Nanobody variants against a Bacillota N-acetyltransferase

A tryptophan on one strand of the target, an N-acetyltransferase from Bacillota, lay between hydrophobic residues on one side and acidic residues on the other. The starting nanobody rested its CDR3 loop against it, while CDR1 met a polar helix. Nothing was measured in a laboratory: the structures were predicted, and each effect was judged by the model's score for the interface.

Target sequence: MIRPLVESDFNAAIQIVNRNWKNVYVGYVNQGLLNDAGCQERSQQLREDFINHRLSEYVWEESGQILGLLSMGTTADTDKASAFEIWRIYIAAEAQGKGIGGRLLVFAEQMAKENGYSEIIIWAFSENARAIRFYQKYGYQIDKKAYLNAPYLTYGTRLSKNIS

Starting nanobody: EVQLVESGGGLVQPGGSLRLSCAASGFTFGVYWISWVRQAPGKGLEWVATISQDGSEKDYVDSVQGRFTISRDNAKKSLYLQMNSLRAEDTAVYYCARLWLDGPDPMFGIDKRGQGTLVTVSS

The predicted pose of the binder on its target:
């Protein structure tokens, strides 16, 4: 079930984010982002986004367990100023492949429509072929590729979907 | 409240040097990668340099490699850019920026940068 993130969810949400980074990105993302300092940095970023209400934060909960995190809001991309953006979408490893990601995407698209958006975007690391195929399965199309300078040192791919 | 305040800009002749400073407050400075970005008149933001949390990793855009040095002092919550052998094309407003690093979004300095400091390289 999808619900707003609350402060008591933080430790579970942070763990999902950092485990996804270490497990999925190890082959193509700067190792300085995958160590303890990198994990601490992402944990602080999630706390700040929540405390300052910068992003709309939702979790997927089953039987008292947090299994997914969705962060969304207005995009900062200057060539997509009218788009809604999914900033974070993470599923706990033990819950992947069970359709939760698709449910979170549909929820984000509905929220974007209700807020008056006709386009939704998401970025993925270009080497994350599984994520890119997943978004394409749900009707997203690649529209941009960019080199991500330090600290990332790898390529990112933006995908876009017209929602109506 | 997160604040980044740049200083040290000015007018300098080609071949000259300047040292930029950035004072950070309102966040735990030492846990973040921090960058310098710049915006030339009428242009978009350009990434210049980035430094790791402990200063052990540094990277630069090719056009400034060998001329600019990024550094930080975590005890003083300060970031620096030493700029040597300045050229007219280095003319820009320089910003220190804390990047959003929980995803592959390439946006520089969006909600976490200062007001900038102007560097003008001209005869």
């Amino acid at each position: 079930m999808i619900r707003p993130l609350v402060e008591s969810d933080f430790n579970a949400a942070i763990q999902i984010v950092n485990r996804n980074w270490k497990n999925v990105y190890v082959g193509y993302v700067n190792q300085g982002l995958l160590n303890d300092a990198g994990c601490q940095e992402r944990s602080q970023q999630l706390r700040e986004d929540f405390i300052n209400h910068r992003l709309s934060e939702y979790v997927w909960e089953e039987s008292g367990q947090i299994l997914g995190l969705l962060s969304m809001g207005t995009t900062a991309d200057t060539d997509k100023a009218s788009a809604f953006e999914i900033w974070r979408i993470y599923i706990a490893a033990e819950a992947q492949g069970k359709g939760i990601g698709g449910r979170l995407l549909v929820f984000a698209e509905q929220m974007a429509k209700e807020n008056g958006y006709s386009e939704i975007i998401i970025w993925a690391f270009s080497e994350n072929a599984r994520a890119i195929r997943f978004y394409q399965k749900y009707g997203y199309q690649i529209d941009k590729k960019a080199y991500l300078n330090a600290p990332y040192l790898t390529y990112g791919t933006r995908l876009s979907k017209n929602i109506s | 409240e997160v604040q980044l305040v740049e200083s040290g800009g000015g007018l300098v002749q080609p071949g000259g040097s300047l040292r930029l400073s950035c004072a950070a407050s309102g966040f735990t400075f030492g846990v973040y990668w921090i960058s310098w970005v710049r915006q030339a008149p009428g242009k978009g933001l350009e990434w210049v340099a980035t430094i790791s949390q402990d200063g052990s990793e540094k990277d630069y855009v090719d056009s400034v490699q060998g001329r600019f040095t990024i550094s930080r002092d975590n005890a003083k919550k300060s970031l620096y850019l030493q700029m040597n052998s300045l050229r007219a094309e280095d003319t820009a407003v320089y910003y220190c920026a804390r990047l959003w690093l929980d995803g592959p979004d390439p946006m520089f300095g969006i909600d976490k940068r200062g007001q900038g400091t102007l560097v003008t390289v001209s005869s």

Numbering is sequential along each chain and follows no antibody scheme. Each step mutated the parent, meaning the best nanobody up to that point.

Step 1 was Pro104→Trp in CDR3, where the proline lay against target Trp123, Ala124 and Phe125. The variant was inferior by the score and was dropped. The tryptophan exchanged Ala124 for target Leu148, and binder Asp102 lost its hydrogen bond to target Trp21, suggesting that the bulky ring displaced the neighbouring loop.

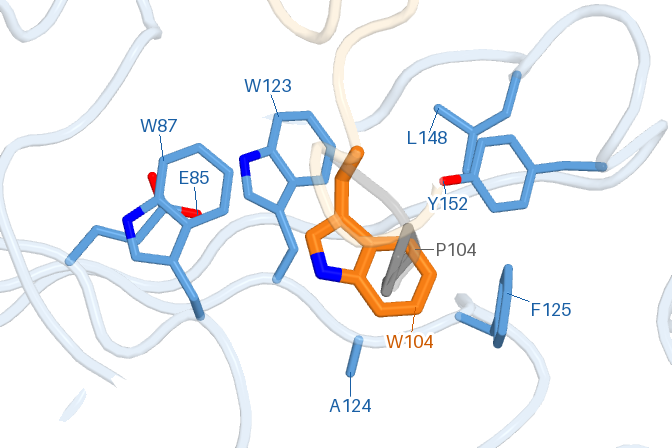
Pro104→Trp, with the old side chain gray, the new one orange, and target residues including Trp123, Phe125 and Leu148 blue. Here and below, any dashes link polar atoms that lie close in one sampled model; only those that persist from model to model count as bonds in the text.

Step 2, Val31→Asn/Pro104→Phe, changed the same proline along with a CDR1 valine that touched target Gln40 and Gln44. A large predicted loss followed, and the parent stayed. The model could not place this variant reliably, so no contacts explained the result.

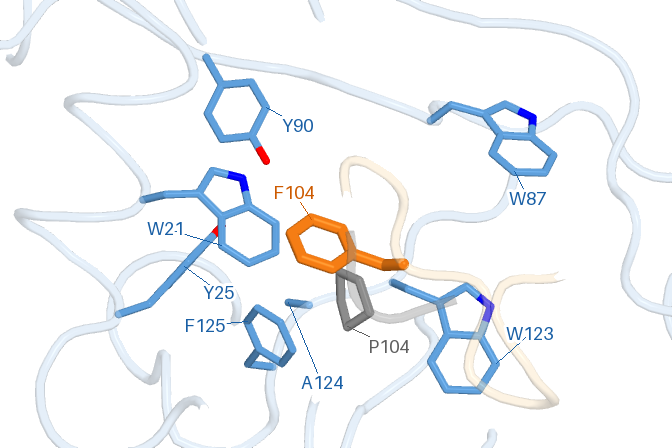
Pro104→Phe, with target Trp21, Trp123 and Phe125.

Step 3 was Trp100→Arg/Met107→Leu, both in CDR3. The tryptophan touched target Gln45, Trp87 and Arg88 and hydrogen-bonded to Asp49, while the methionine lay on target Ala76 and Asp77. The pair was far inferior by the score and was discarded. Its position on the target was uncertain, and neither mutation could be blamed alone.

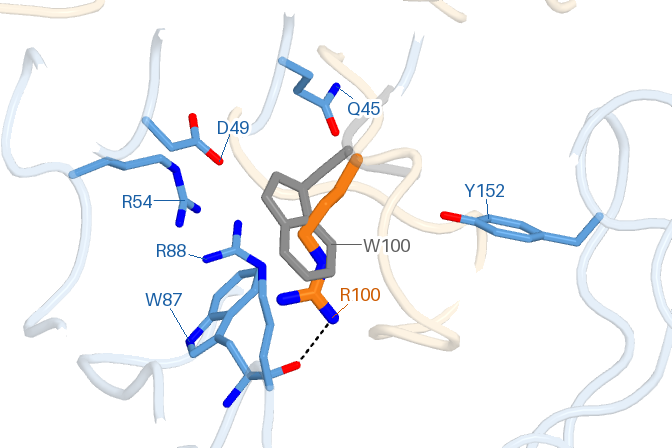
Trp100→Arg, with target Asp49, Trp87 and Arg88.

In step 4 the mutations were Tyr32→Trp/Leu101→Gly. Tyr32 in CDR1 met target Glu41 and Gln44 and hydrogen-bonded to Glu48. Leu101 in CDR3 covered target Pro151 and Tyr152, its backbone bonding to the latter. The predicted loss was large, leaving the parent in place. No dependable complex emerged, although crowding at the helix or a loop loosened by glycine would be plausible causes.

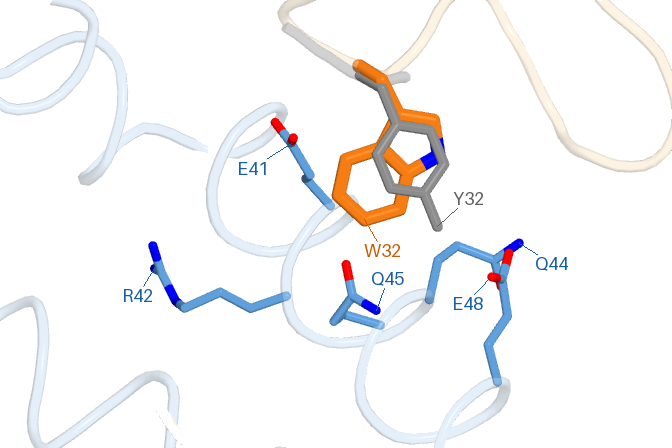
Tyr32→Trp, with the variant laid onto the parent's pose beside target Glu41, Gln44 and Glu48.

Step 5 combined Trp33→Tyr/Asp111→Tyr. Trp33 in CDR1 lay against target Gly32, Leu33 and Pro151, with a backbone hydrogen bond to Glu41, and Asp111 in CDR3 formed a salt bridge with target Arg54. Superior by the score, this variant became the parent. Tyr33 kept most of the old contacts, while Tyr111 rested on target Gln45 and Arg54 and hydrogen-bonded to Glu48. A neutral ring with a hydroxyl may suit that mixture of charges, but the two mutations were not separated.

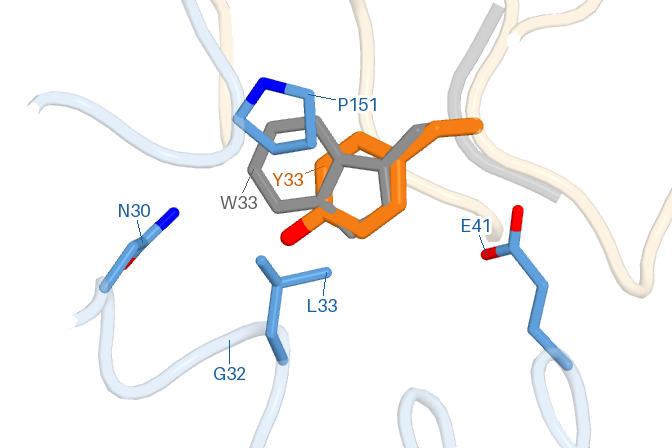
Trp33→Tyr, with target Leu33, Glu41 and Pro151.

Step 6 made Asp105→Asn/Gly109→Leu in CDR3. The aspartate hydrogen-bonded to target Trp123 but sat close to the acidic Asp77 and Glu85, and the glycine had no consistent partner. The result was a predicted gain, and both mutations were carried forward. Asn105 only grazed target Glu85, Trp87 and Trp123, as Leu109 did Ala76. With so little new contact, relief of charge repulsion seemed the likeliest reason.

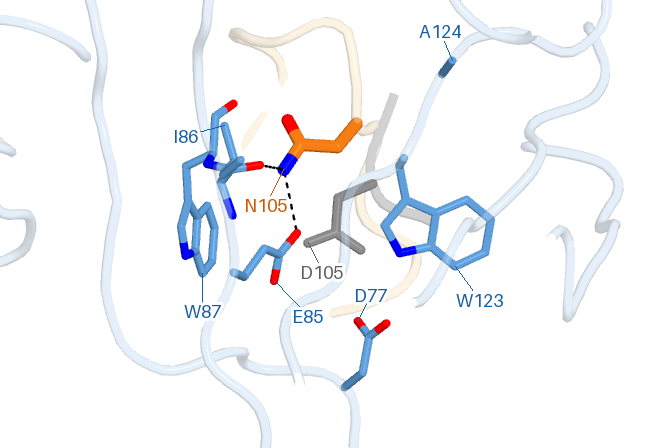
Asp105→Asn, with target Asp77, Glu85 and Trp123.

Step 7, Trp100→Arg/Gly103→Ile, replaced the tryptophan beside target Asp49 and Trp87 and a CDR3 glycine that brushed target Trp21, Tyr90 and Phe125. The score was essentially unchanged, so the parent was retained. Arg100 formed a salt bridge with Asp49 but approached the positive target Arg88, and Ile103 leaned on Trp87. These effects may have balanced. Arginine at position 100 was thus tolerated here, with a different parent and companion mutation from those of step 3.

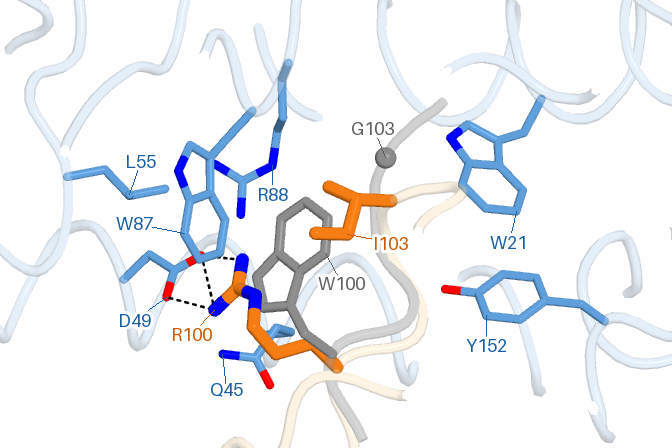
Trp100→Arg/Gly103→Ile, with target Asp49, Trp87, Arg88 and Tyr152.

Step 8 was Tyr32→His/Tyr111→Asp. Both tyrosines hydrogen-bonded to target Glu48, the first also touching Glu41 and Gln44, the second Gln45 and Arg54. By the score the variant was far inferior, and it was set aside. His32 kept only Glu41, and Asp111 brought a negative charge near Glu48. Lost hydrogen bonds and added repulsion probably both contributed.

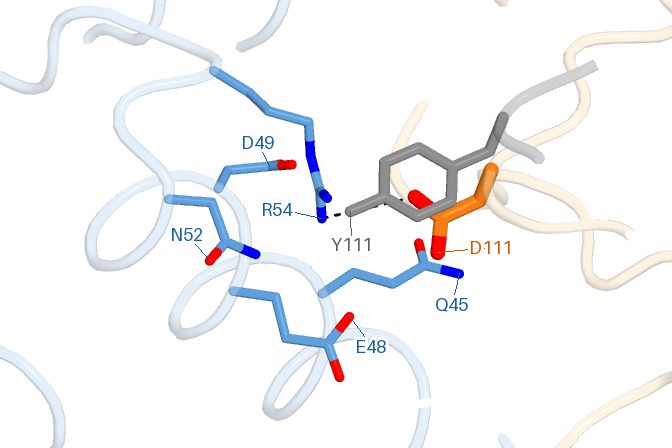
Tyr111→Asp, with target Gln45, Glu48 and Arg54.

Step 9, Met107→Tyr, replaced a methionine that had no stable target contact in this parent. It gave a predicted gain and was kept. The tyrosine lay against target Ala76, Asp77, Thr78 and Trp123 and hydrogen-bonded to Asp79 and Lys144. A rigid ring with a polar tip apparently suited this patch well enough to outweigh losses elsewhere, including the bond from binder Tyr32 to target Glu48.

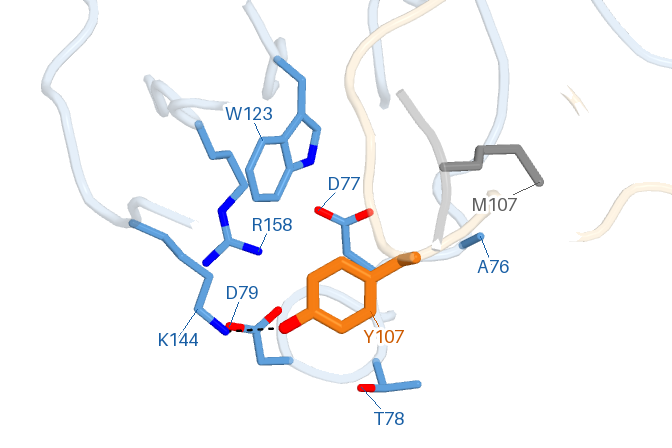
Met107→Tyr, with the old binder laid onto the new pose beside target Asp79, Trp123 and Lys144.

Step 10 introduced Tyr33→Arg/Pro104→Leu. The tyrosine touched target Gly32, Leu33 and Pro151, and the proline still sat on target Trp123, Ala124 and Phe125. The pair brought a large predicted loss and was dropped. Arg33 retained Pro151 but left Gly32 and Leu33, while Leu104 traded Ala124 for target Tyr152. Poorer fit at either position could have been responsible.

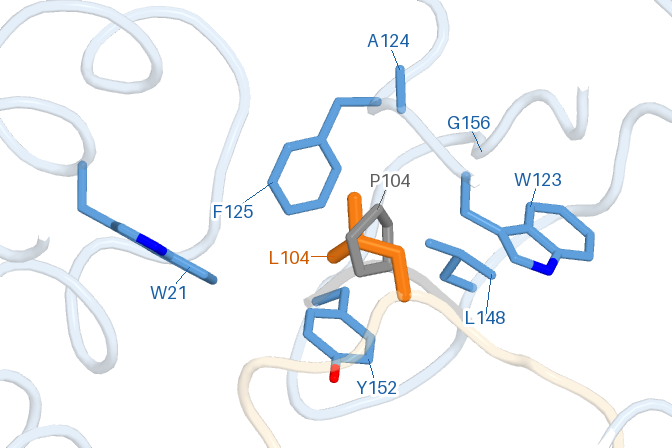
Pro104→Leu, with target Trp123, Phe125 and Tyr152.

Step 11, Tyr33→Met, changed only that tyrosine over target Leu33 and Pro151. It proved inferior by the score, and tyrosine stayed. Methionine preserved the backbone bond to target Glu41 but missed Leu33, and binder Glu57 lost its hydrogen bond to target Asn30. A flat ring probably covered this surface better than a flexible chain.

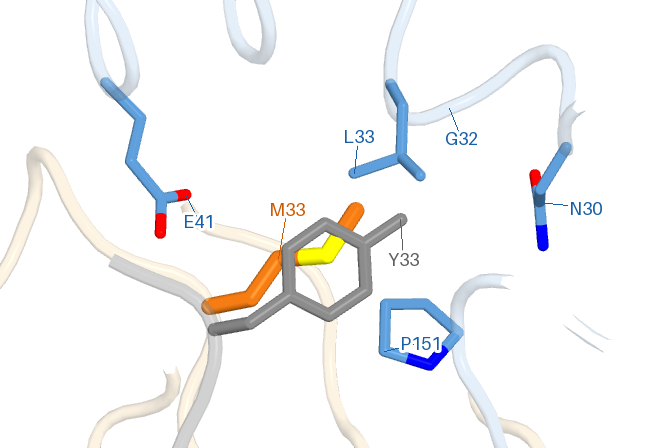
Tyr33→Met, with target Asn30, Leu33 and Pro151.

Step 12 was Pro106→Leu/Tyr107→Phe. This CDR3 proline contacted target Trp123, Ala146 and Leu148, and the tyrosine bonded to target Asp79 and Lys144. The parent was kept, as the predicted loss was large. Leu106 shifted toward target Asp77 and Lys144, while Phe107 left its patch and merely skimmed target Tyr147, Leu148 and Asn149. Removing both the proline's constraint and the hydroxyl likely let the loop rearrange.

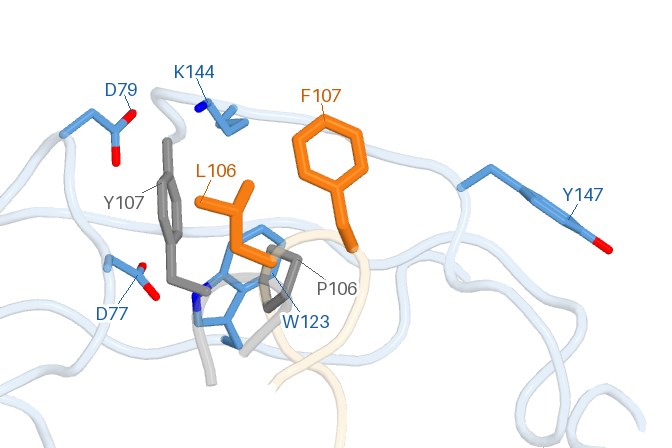
Pro106→Leu/Tyr107→Phe, with the old binder laid onto the new pose beside target Asp79, Trp123 and Lys144.

In step 13, Pro104→Ile altered the residue facing target Trp123, Ala124 and Phe125. The variant was inferior by the score and was not retained. Isoleucine touched the same residues, so the contacts did not explain the loss, though its branched bulk may have fitted less comfortably.

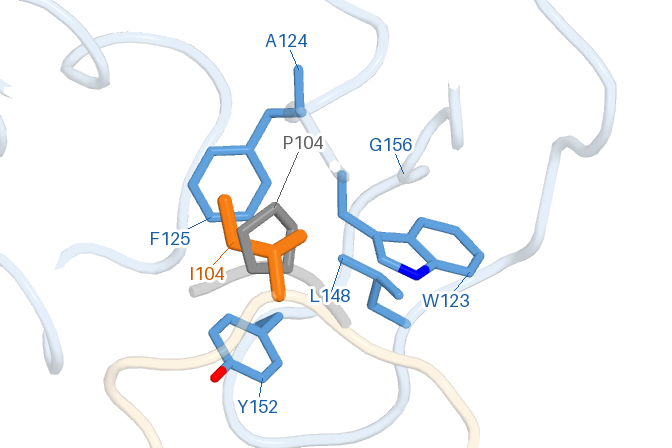
Pro104→Ile, with target Trp123, Ala124 and Phe125.

Step 14 made Val31→His/Tyr111→Asn. Along the target helix, the valine met Gln40, Glu41 and Gln44, and the tyrosine met Gln45 and Glu48. Far inferior by the score, the pair was discarded. His31 gained a hydrogen bond to Gln44, but Asn111 scarcely reached Glu48, and binder Trp100 lost its bond to target Asp49. As in step 8, losing the ring at position 111 may have mattered, although it was again not the only change.

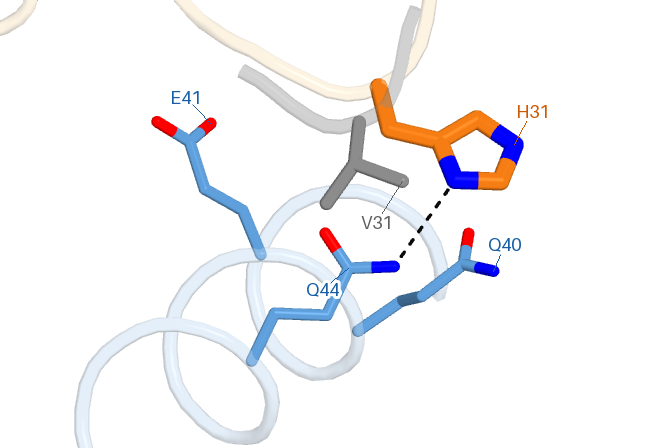
Val31→His, with target Gln40, Glu41 and Gln44.

Step 15, Asn105→Asp, replaced an amide that by now hydrogen-bonded to target Asp77 and Glu85 and touched Trp123. The outcome was a predicted loss, so asparagine remained. Aspartate bonded to Trp123 but faced both acids with a like charge. Because the two side chains are nearly the same size, this single mutation supported the charge explanation for step 6.

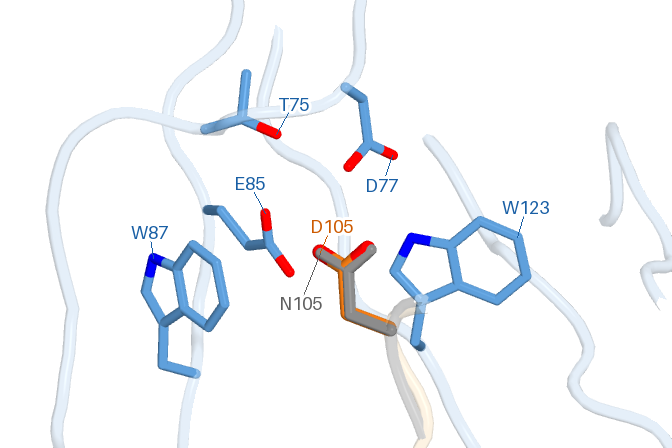
Asn105→Asp, with target Asp77, Glu85 and Trp123.

Step 16 combined Thr50→Val/Pro104→Ala. The CDR2 threonine rested on target Ala150, and the proline on target Trp123, Ala124 and Phe125. The variant scored about level with the parent and did not replace it. Both new residues kept those partners, suggesting that a compact side chain at position 104 mattered more than the proline ring itself.

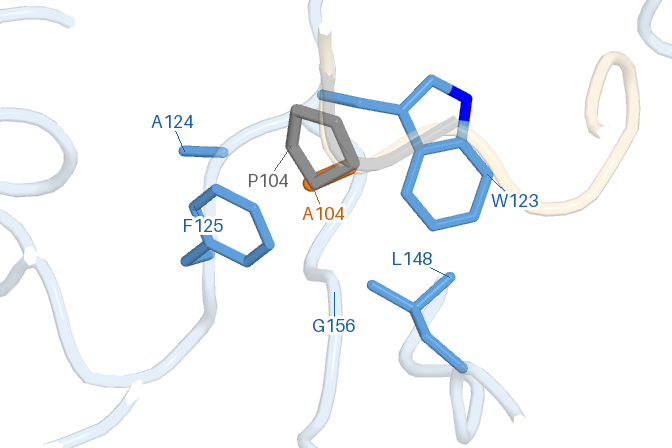
Pro104→Ala, with target Trp123, Ala124 and Phe125.

Step 17 was Leu101→Ile. The leucine touched target Leu33, Pro151 and Tyr152, and its backbone hydrogen-bonded to Tyr152. A predicted loss left the parent standing. Isoleucine kept those neighbours and added target Glu41, but the backbone bond disappeared, perhaps because branching next to the main chain altered the loop's geometry.

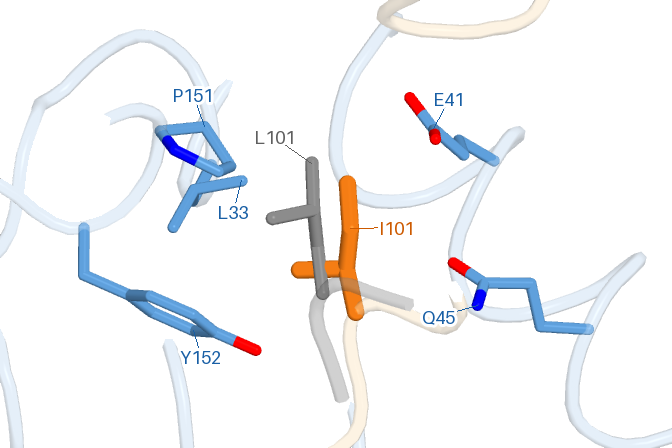
Leu101→Ile, with target Leu33, Glu41, Pro151 and Tyr152.

The best design overall came from step 9. It carried Trp33→Tyr/Asp105→Asn/Met107→Tyr/Gly109→Leu/Asp111→Tyr, was far superior to the start by the score, and had a confidently predicted interface.

Final nanobody: EVQLVESGGGLVQPGGSLRLSCAASGFTFGVYYISWVRQAPGKGLEWVATISQDGSEKDYVDSVQGRFTISRDNAKKSLYLQMNSLRAEDTAVYYCARLWLDGPNPYFLIYKRGQGTLVTVSS

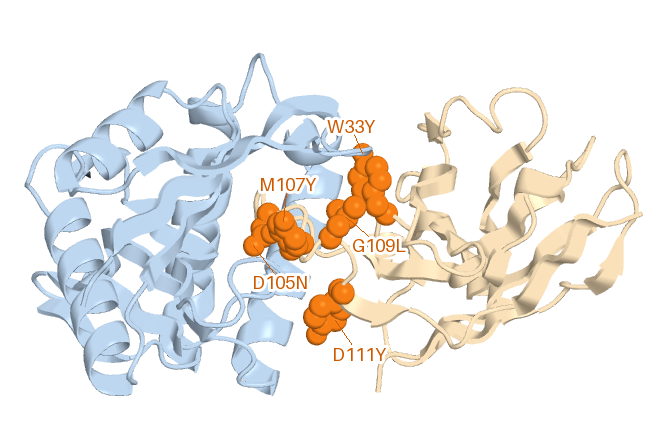
The final complex, with the target pale blue, the binder pale orange and the side chains that differ from the start as orange spheres.

Around target Trp123, the predictions favored a compact proline or alanine at binder position 104, a neutral asparagine at 105 facing target Asp77 and Glu85, and a tyrosine at 107 reaching target Asp79 and Lys144. Over target Leu33 and Pro151, they favored an aromatic ring at binder position 33 and leucine at 101. Paired mutations gave less direct support for keeping binder Pro106, and binder Tyr32 and Tyr111 against the polar helix. The best model also held salt bridges from binder Arg98 to target Glu48 and from binder Asp102 to target Arg88, neither tested by mutation. In the binder, the predictions disfavored bulk at 104, branching near the backbone at 101, a flexible chain at 33, and negative charge at 105 and possibly 111.